# Side-chain swaps in a minibinder against an ArnR1-like domain

The binder covered a mostly helical surface of an ArnR1-like winged helix-turn-helix domain-containing protein from the Asgard group, where tyrosines and leucines lay among arginines and short loops. All structures and outcomes here came from computation, with no affinity measured.

Target: MPAGNRTRYDIYADVISVLQFYGEAGISQIARRANLPIDRAKGIIHFMLSRGLMIKYENPKKRPVVIYSCTTRGYQYLELYKQLSHMVVEITEDEMEFGIDFKIEGI

Starting 87-residue binder: DEIEELARRAARTGDLDEIRRVASRMSNRDLARFMAALILFAAADPSPDDPPAAPAPDPPFSEEDIEFLRALLDIFRVVLEERRRRA

Structure prediction before any mutation:
């Protein structure tokens, strides 16, 4: 599936999912796995750090030196966001003419 | 962003009746964005009256915040279901 019309809220969930899968990751791995240009990944990470969804570690003995991991709040965001997404998909699947196709129109 | 600003205000007040009124006027697209933003902006600032021994290094949503967010999800489910019945 092309990643082109994700909302920023979808992107936050994708980043958290990457961190959940790998345990921890540097920005290049986050960007690659979440399908983000590196410049956009910087802004996304900055915001997520500011909201406490992820945390930064520096380890000069490892490569990359700067890594990120998900906080408990980040995992809770992902869980709640999945519930929200499931609820919306369930509702839009019941509609006749797709006037409320949240996933496609989430930009 | 207007939806984001509304969510920040709503998260600050925590007034579920007001949130329900605002949500009832939103499109489904805006409602989903509104709820996602509320999850992001649920204030998890430590209570200034708590005597914590040390700051938490992994700051979860508080139990109060989780209860608030669960109540919001119930409200949004009801709003979306009501719209489906009326569409």
């Amino acid at each position: 599936m092309p990643a082109g019309n994700r909302t920023r809220y979808d992107i936050y969930a994708d980043v958290i999912s990457v961190l959940q899968f790998y345990g921890e990751a540097g920005i290049s791995q986050i960007a690659r796995r979440a399908n983000l240009p590196i410049d956009r990944a910087k802004g996304i990470i900055h915001f997520m750090l500011s909201r406490g969804l992820m945390i930064k570690y520096e380890n000069p003995k490892k490569r990359p030196v700067v890594i990120y991991s998900c906080t408990t709040r980040g995992y809770q965001y992902l869980e709640l966001y999945k519930q929200l997404s499931h609820m919306v998909v369930e509702i839009t699947e019941d509609e006749m003419e797709f006037g409320i196709d949240f996933k496609i129109e989430g930009i | 962003d207007e939806i984001e600003e509304l969510a920040r205000r709503a998260a600050r007040t925590g007034d579920l009746d007001e949130i329900r009124r605002v949500a009832s006027r939103m499109s489904n697209r805006d409602l989903a964005r509104f709820m996602a933003a509320l999850i992001l902006f649920a204030a998890a600032d430590p209570s200034p009256d708590d005597p914590p021994a040390a700051p938490a290094p992994d700051p979860p949503f508080s139990e109060e915040d989780i209860e608030f967010l669960r109540a919001l999800l119930d409200i949004f489910r009801v709003v979306l279901e009501e719209r489906r019945r009326r569409a």

Each trial was built on and compared with the template, the best design up to that point. Swapped residues belong to the binder, and their contact partners to the target.

## The long loop and helix 3

Trial 1 made p.Pro59Ala in the binder's long loop, where proline lay against Thr71 and hydrogen-bonded through its backbone to Arg73. Predicted affinity held steady, and the template stayed. Alanine lost Thr71 but kept the bond, suggesting that the ring was dispensable.

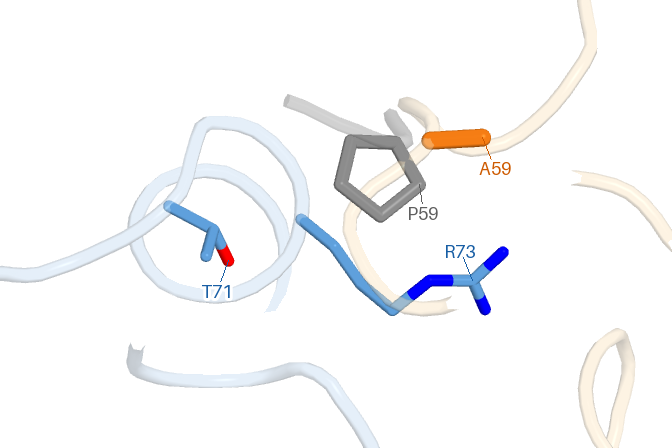
The p.Pro59Ala swap near Thr71 and Arg73, with the old side chain gray, the new one orange and target residues blue. Only one of the repeated predictions is pictured each time, with dashes for its possible hydrogen bonds; a bond that most other predictions lack is treated as absent in the text.

Trial 2 combined p.Pro59Ala with p.Arg33Thr and p.Pro60Arg. Arg33, in helix 3, had touched Tyr9, and Pro60 had touched Thr72. Predicted affinity rose, and all three swaps entered the template. Those contacts persisted, Ala59 bonded backbone to backbone with Thr72 and Arg73, Arg60's backbone bonded to Arg73, and binder Asp45 gained a salt bridge to Arg51. Shedding both prolines may have let the loop settle, though Thr33 could also have contributed.

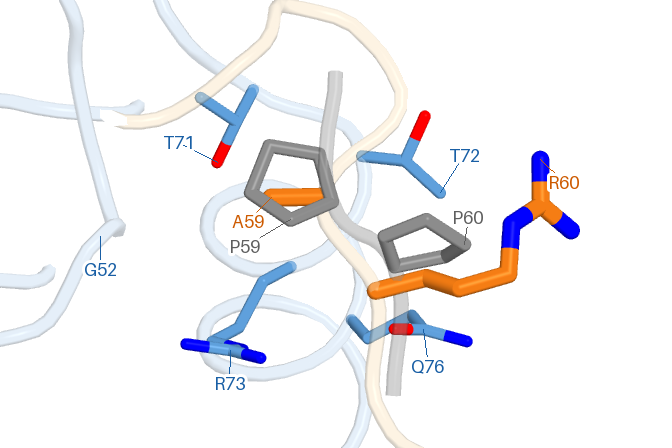
The p.Pro59Ala and p.Pro60Arg swaps beside Thr71, Thr72 and Arg73.

Trial 3 paired p.Ala36Gln, at a helix 3 site against Tyr9 and Tyr81, with p.Arg60Thr, at the loop residue contacting Thr72 and Arg73. Predicted affinity fell sharply. Gln36 hydrogen-bonded to Asp10 and Thr60 to Gln76, but the binder shifted and its Leu40 lost a backbone bond to Arg51. A polar amide may have suited the hydrophobic surroundings of position 36 poorly.

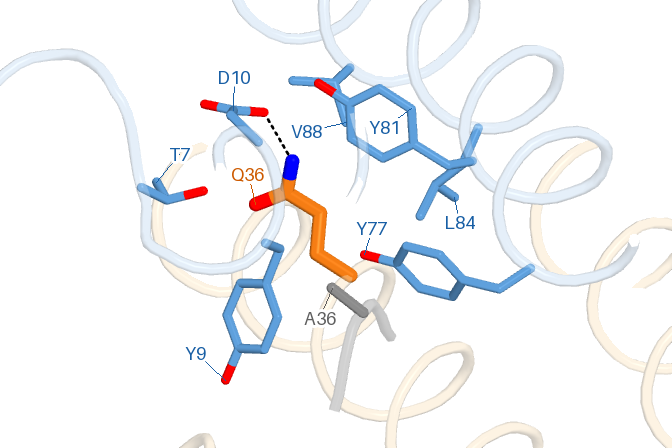
The p.Ala36Gln swap among Tyr9, Asp10, Tyr81 and Leu84.

In trial 4, p.Pro57Gln replaced a loop proline that rested on Ile55 and shared a backbone bond with Thr72. Predicted affinity rose, making this the template. Glutamine only grazed Ile55, but binder Asp58 recovered hydrogen bonds to Thr72 that it had lost in trial 2, so the benefit was probably indirect.

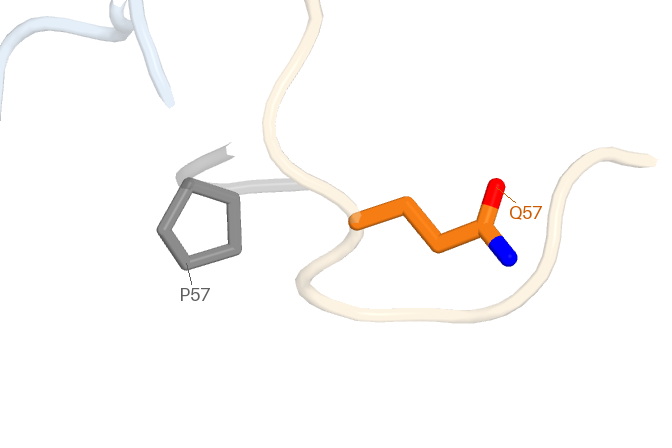
The p.Pro57Gln swap, with the old binder overlaid on the new pose and no target residue near enough to draw.

Trial 5 introduced p.Ala36Phe, p.Ala56Val and p.Ala59Met. These alanines had respectively touched Tyr9 and Tyr81, brushed Ile55, and lain along Gly52, Thr72 and Arg73. Predicted affinity fell. Phe36 additionally reached Leu84 and Val88, Val56 met Ile55, and Met59 reached Thr71, while binder Leu73 lost Leu84. The added bulk may have crowded the interface.

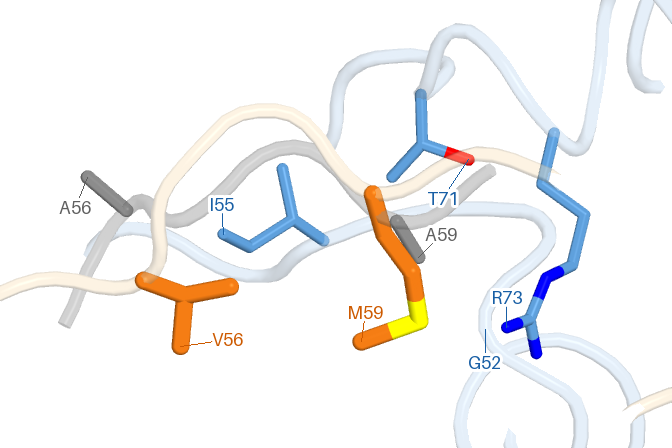
The p.Ala59Met and p.Ala56Val swaps near Gly52, Ile55, Thr71 and Arg73.

## Helices 3 and 4 and their flanking loops

Trial 6 made p.Leu69Val in helix 4, where leucine met the target's Leu80. The result was a fall in predicted affinity. Valine kept that contact, but binder Ala43 lost its backbone bond to Arg51. A shorter, β-branched side chain, less suited to helices, may have altered the seating.

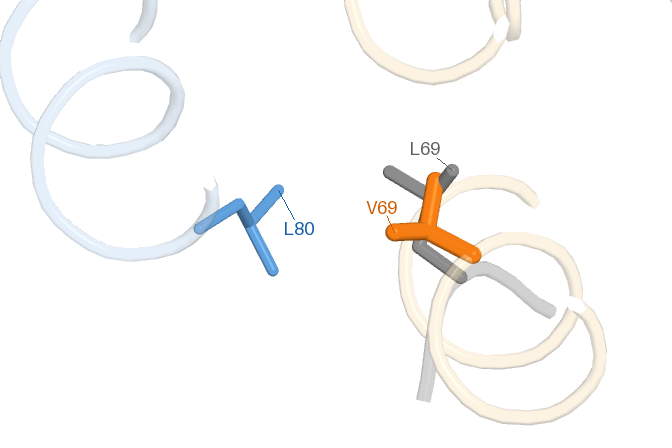
The p.Leu69Val swap opposite target Leu80.

Trial 7 tested p.Ala37Met, at a helix 3 position against Tyr9. Predicted affinity fell. Methionine touched the same tyrosine and found no new partner, so the contacts left the loss unexplained.

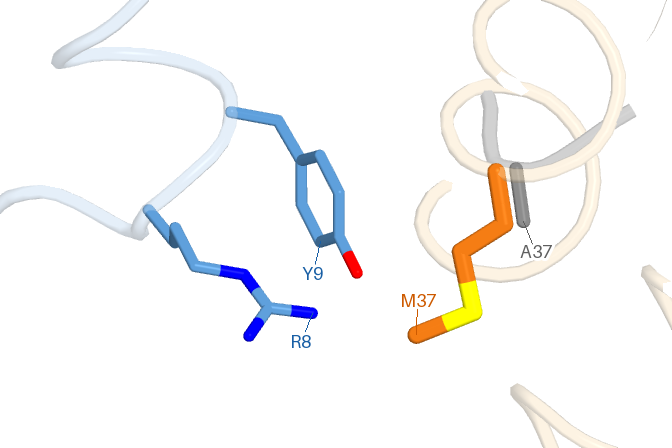
The p.Ala37Met swap beside Arg8 and Tyr9.

Trial 8 joined p.Ala43Tyr in helix 3 with p.Leu80Arg in helix 4. Ala43's backbone had bonded to Arg51, and binder Leu80 had covered Met87, Val88 and Ile91. A steep fall in predicted affinity followed. Tyr43 lay against Arg51 and Arg73, and Arg80 formed a salt bridge with Glu90 but left Met87 and Val88. Binder Asp58 also lost its Thr72 bonds. The new contacts probably could not repay these losses.

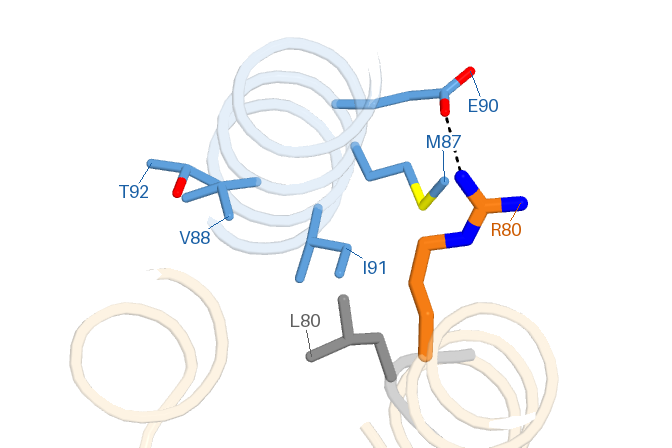
The p.Leu80Arg swap near Met87, Val88, Glu90 and Ile91.

Trial 9 comprised p.Asn28Thr in helix 3 and p.Ile66Thr and p.Arg77Phe in helix 4. Asn28 had skimmed Thr92, Ile66 had skimmed Gln76 and Leu80, and Arg77 had rested on Met87. Predicted affinity went down. Thr28 bonded to Glu95 and Phe77 kept Met87, but Thr66 had no lasting partner. Losing hydrophobic reach at 66 was one possible cause.

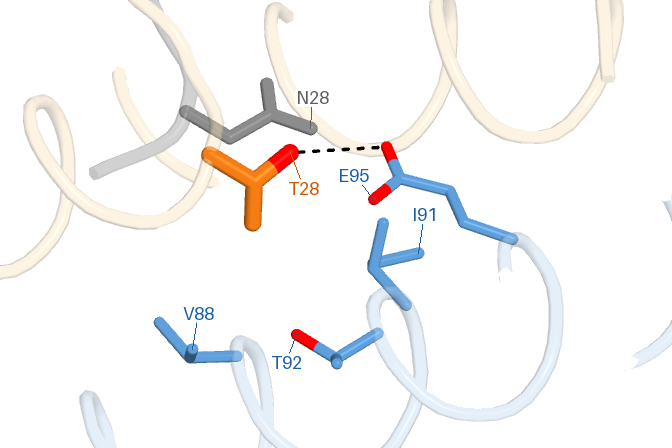
The p.Asn28Thr swap near Thr92 and Glu95.

## Around the target's Arg51 and Leu84

Trial 10 made p.Asp1Ser, at the terminus that brushed Arg8, and p.Asp45Gln, at the loop residue salt-bridged to Arg51. Predicted affinity fell a long way. Neither new residue held a contact, and binder Leu40 lost Phe47 and its Arg51 bond. Removing negative charge near arginines plausibly loosened this region.

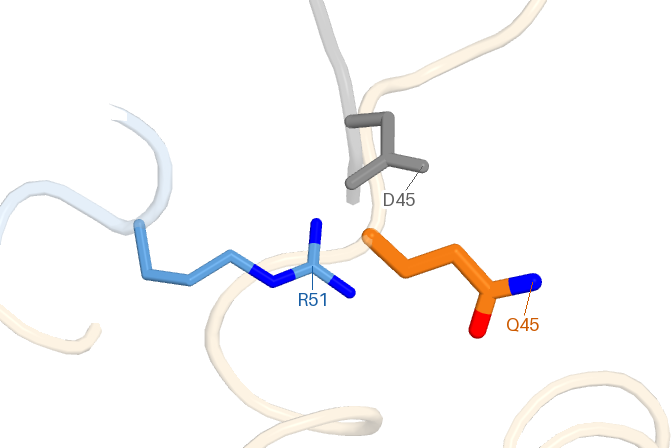
The p.Asp45Gln swap beside Arg51.

In trial 11, p.Asp45Asn replaced the same Arg51 partner, while p.Leu73Asn replaced a helix 4 contact with Leu84. The fall in predicted affinity was large. Asn45 lost the salt bridge, and Asn73 merely brushed Gln83 and Met87. Either the missing charge or the missing hydrophobic cover could have been responsible.

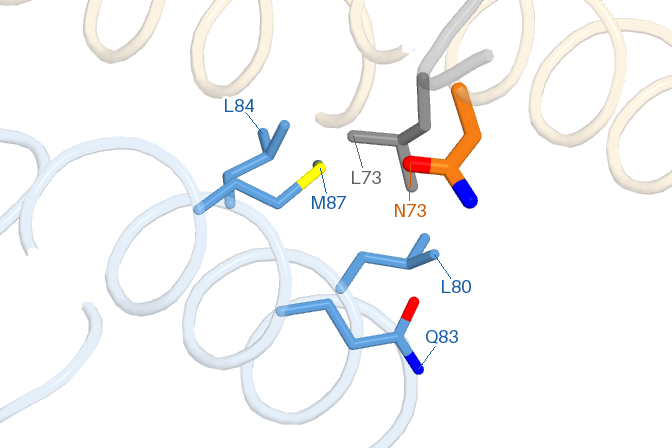
The p.Leu73Asn swap among target Leu80, Gln83, Leu84 and Met87.

Trial 12 combined p.Ala44Gly, at a loop position without a stable partner, and p.Phe76Thr, where a helix 4 ring grazed Met87. Predicted affinity rose, and both were carried forward. Gly44 took over the backbone bond to Arg51 from binder Ala43, and Thr76 fitted against Leu84 and Met87. Glycine's flexibility and threonine's smaller size may each have allowed a closer approach.

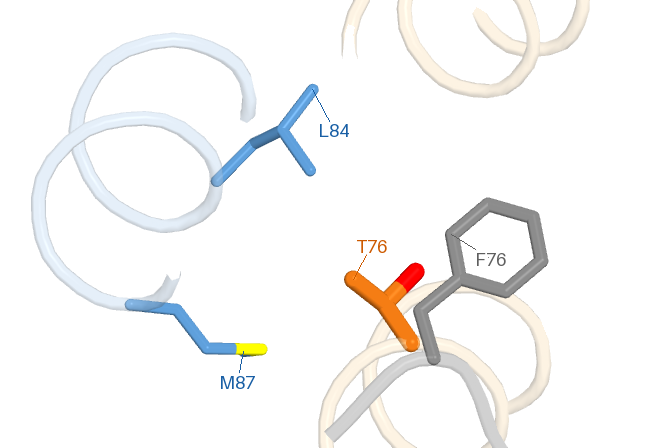
The p.Phe76Thr swap against Leu84 and Met87.

Trial 13 made p.Asp45Met and p.Pro46Ala, replacing Arg51's salt-bridge partner and a proline lightly touching Ser50 and Arg51. Predicted affinity fell heavily. Met45 lay against Arg51 and Arg73, and Ala46's backbone bonded to Arg51 while that of binder Gly44 let go. All three substitutes for Asp45 pointed to a preference for acid there, though none was tested alone.

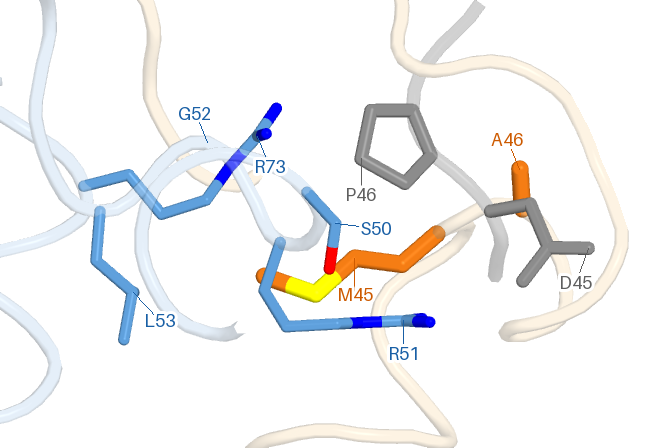
The p.Asp45Met and p.Pro46Ala swaps near Ser50, Arg51 and Arg73.

## The tyrosine patch and its surroundings

Trial 14 brought p.Ala36Leu, against Tyr9 and Tyr81, together with p.Ile66Met, which replaced a faint contact with Gln76. Predicted affinity rose, and the pair joined the template. Leu36 additionally reached Tyr77, Leu84 and Phe98, and Met66 reached Leu80. Leucine perhaps filled the site without glutamine's polarity or phenylalanine's bulk, though the credit could not be divided. Binder Asp45's salt bridge disappeared, so that particular bond was apparently not essential.

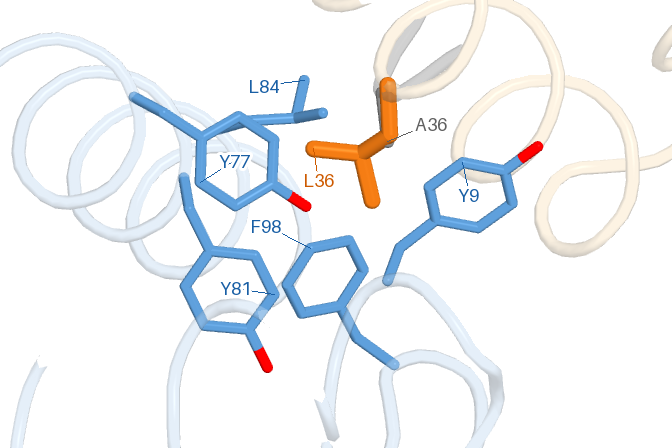
The p.Ala36Leu swap among Tyr9, Tyr77, Tyr81, Leu84 and Phe98.

Trial 15 made p.Glu4Arg in helix 1, where glutamate formed a salt bridge with Arg8. Predicted affinity fell. The swap put two positive charges close together, probably turning attraction into repulsion.

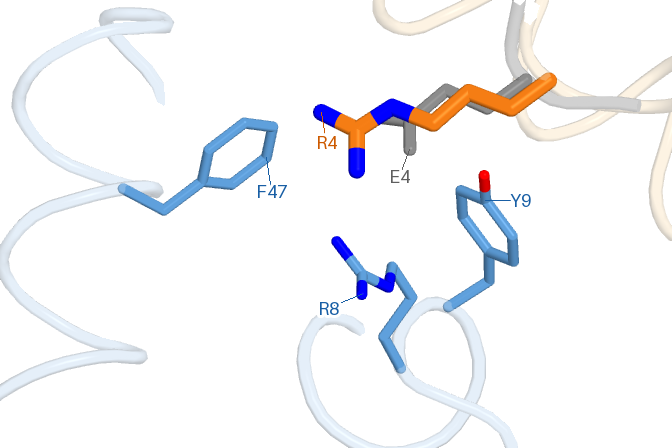
The p.Glu4Arg swap near Arg8, Tyr9 and Phe47.

Trial 16 made p.Leu38Ile and p.Leu40Ile in helix 3. Leu38 had no regular partner, whereas Leu40 sat among Tyr9, Tyr12, Phe47, Leu53 and Tyr77 and bonded through its backbone to Arg51. With a rise in predicted affinity, this became the template. Ile40 kept the aromatic contacts and the bond, trading Leu53 for contact with Arg51, while Ile38 stayed off the interface. A better fit at 40 was the likelier explanation, but was not isolated.

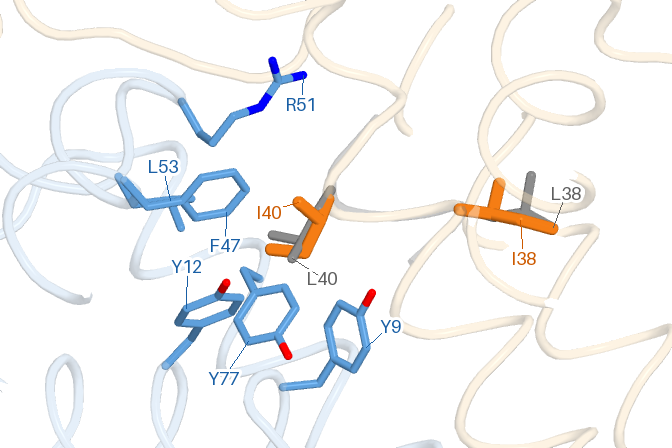
The p.Leu40Ile and p.Leu38Ile swaps, with Tyr9, Tyr12, Phe47, Arg51, Leu53 and Tyr77.

## The loop along the target's Arg51 and Arg73

Trial 17 paired p.Arg29Leu, at a helix 3 residue skimming Met96, with p.Phe61Leu, at a loop residue lying against Arg73 and Gln76 and backbone-bonded to the latter. Predicted affinity fell markedly. Both leucines kept those contacts, but binder Asp58 lost Thr71 and Ala59 lost Gly52. The flat aromatic ring may have braced the loop against Arg73.

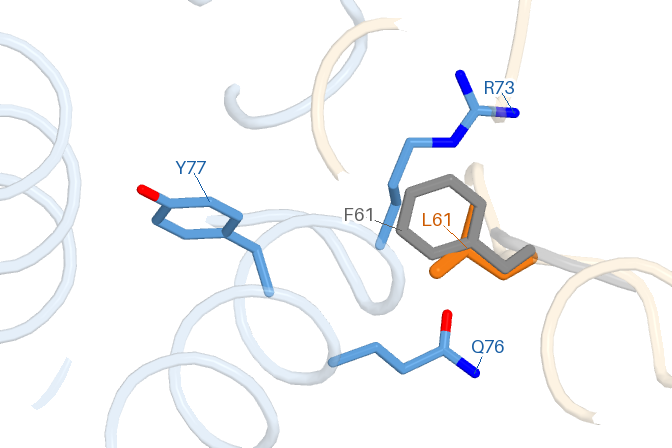
The p.Phe61Leu swap beside Arg73, Gln76 and Tyr77.

Trial 18 made p.Ser47Ala and p.Ala56Pro at loop positions with no consistent target contact. Predicted affinity was essentially unchanged, and the template was kept. Neither replacement engaged the target, which probably explained the tolerance.

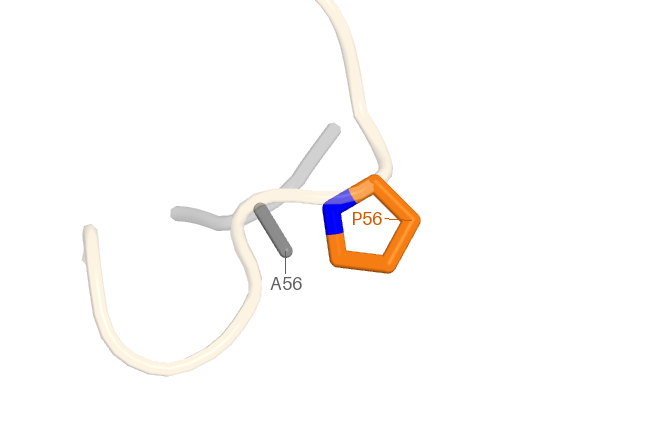
The p.Ala56Pro swap, with the old binder overlaid on the new pose and no target residue within drawing range.

Trial 19 combined p.Pro46Ala and p.Pro51Lys in the loop with p.Val79Ile in helix 4. Only Pro46 had touched the target, at Arg51. Predicted affinity stayed level, so none was adopted. Ala46 just brushed Arg51, and the others remained unengaged. This tolerance hinted that p.Asp45Met had caused the loss in trial 13, although the templates differed.

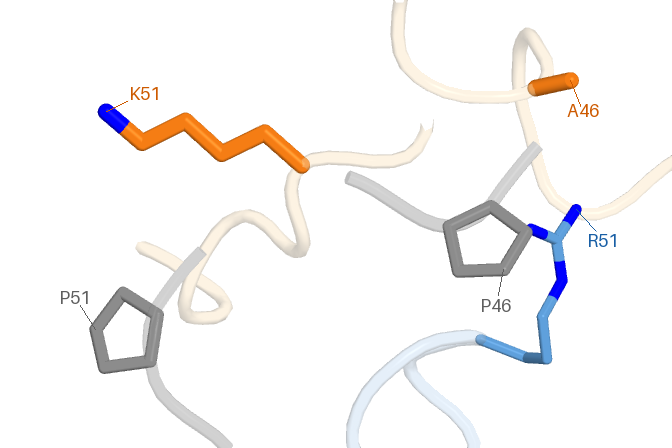
The p.Pro46Ala and p.Pro51Lys swaps and target Arg51, with the old binder overlaid on the new pose.

## What the target wants from a binder

The best design came from trial 16, with a confidently modelled interface and a predicted affinity far above that of the start. It carried p.Arg33Thr, p.Ala36Leu, p.Leu38Ile, p.Leu40Ile, p.Ala44Gly, p.Pro57Gln, p.Pro59Ala, p.Pro60Arg, p.Ile66Met and p.Phe76Thr.

Final binder: DEIEELARRAARTGDLDEIRRVASRMSNRDLATFMLAIIIFAAGDPSPDDPPAAPAQDARFSEEDMEFLRALLDITRVVLEERRRRA

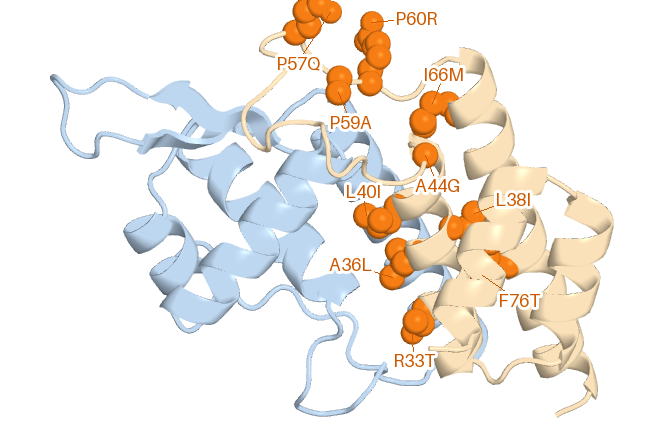
The final complex, with the target pale blue, the binder pale orange and side chains that differ from the start as orange spheres.

The predictions favored medium-sized aliphatic side chains against the target's aromatic patch: binder Leu36 against Tyr9, Tyr77 and Tyr81, and Ile40 against Tyr9, Tyr12, Phe47 and Tyr77, with a small Ala37 alongside. Along the target's helix from Leu80 to Ile91, they favored hydrophobic cover from binder Met66, Leu69, Leu73 and Leu80, with a compact Thr76.

At the polar edges, they favored an acid at binder position 4 facing Arg8, and Gly44 and Asp45 near Arg51. The preferred loop had Gln57, hydrogen bonds from Asp58, Ala59 and Arg60 to the target's Thr72 and Arg73, and an aromatic Phe61.

The models argued against a positive charge at binder position 4, lengthening Ala37 to methionine or shortening Leu69 to valine, each tested alone. Less certainly, because those swaps came in groups, they disfavored neutralizing Asp45, replacing Phe61 with leucine, and putting polar or charged residues at binder positions 36, 73 or 80, even when these formed a new hydrogen bond or salt bridge.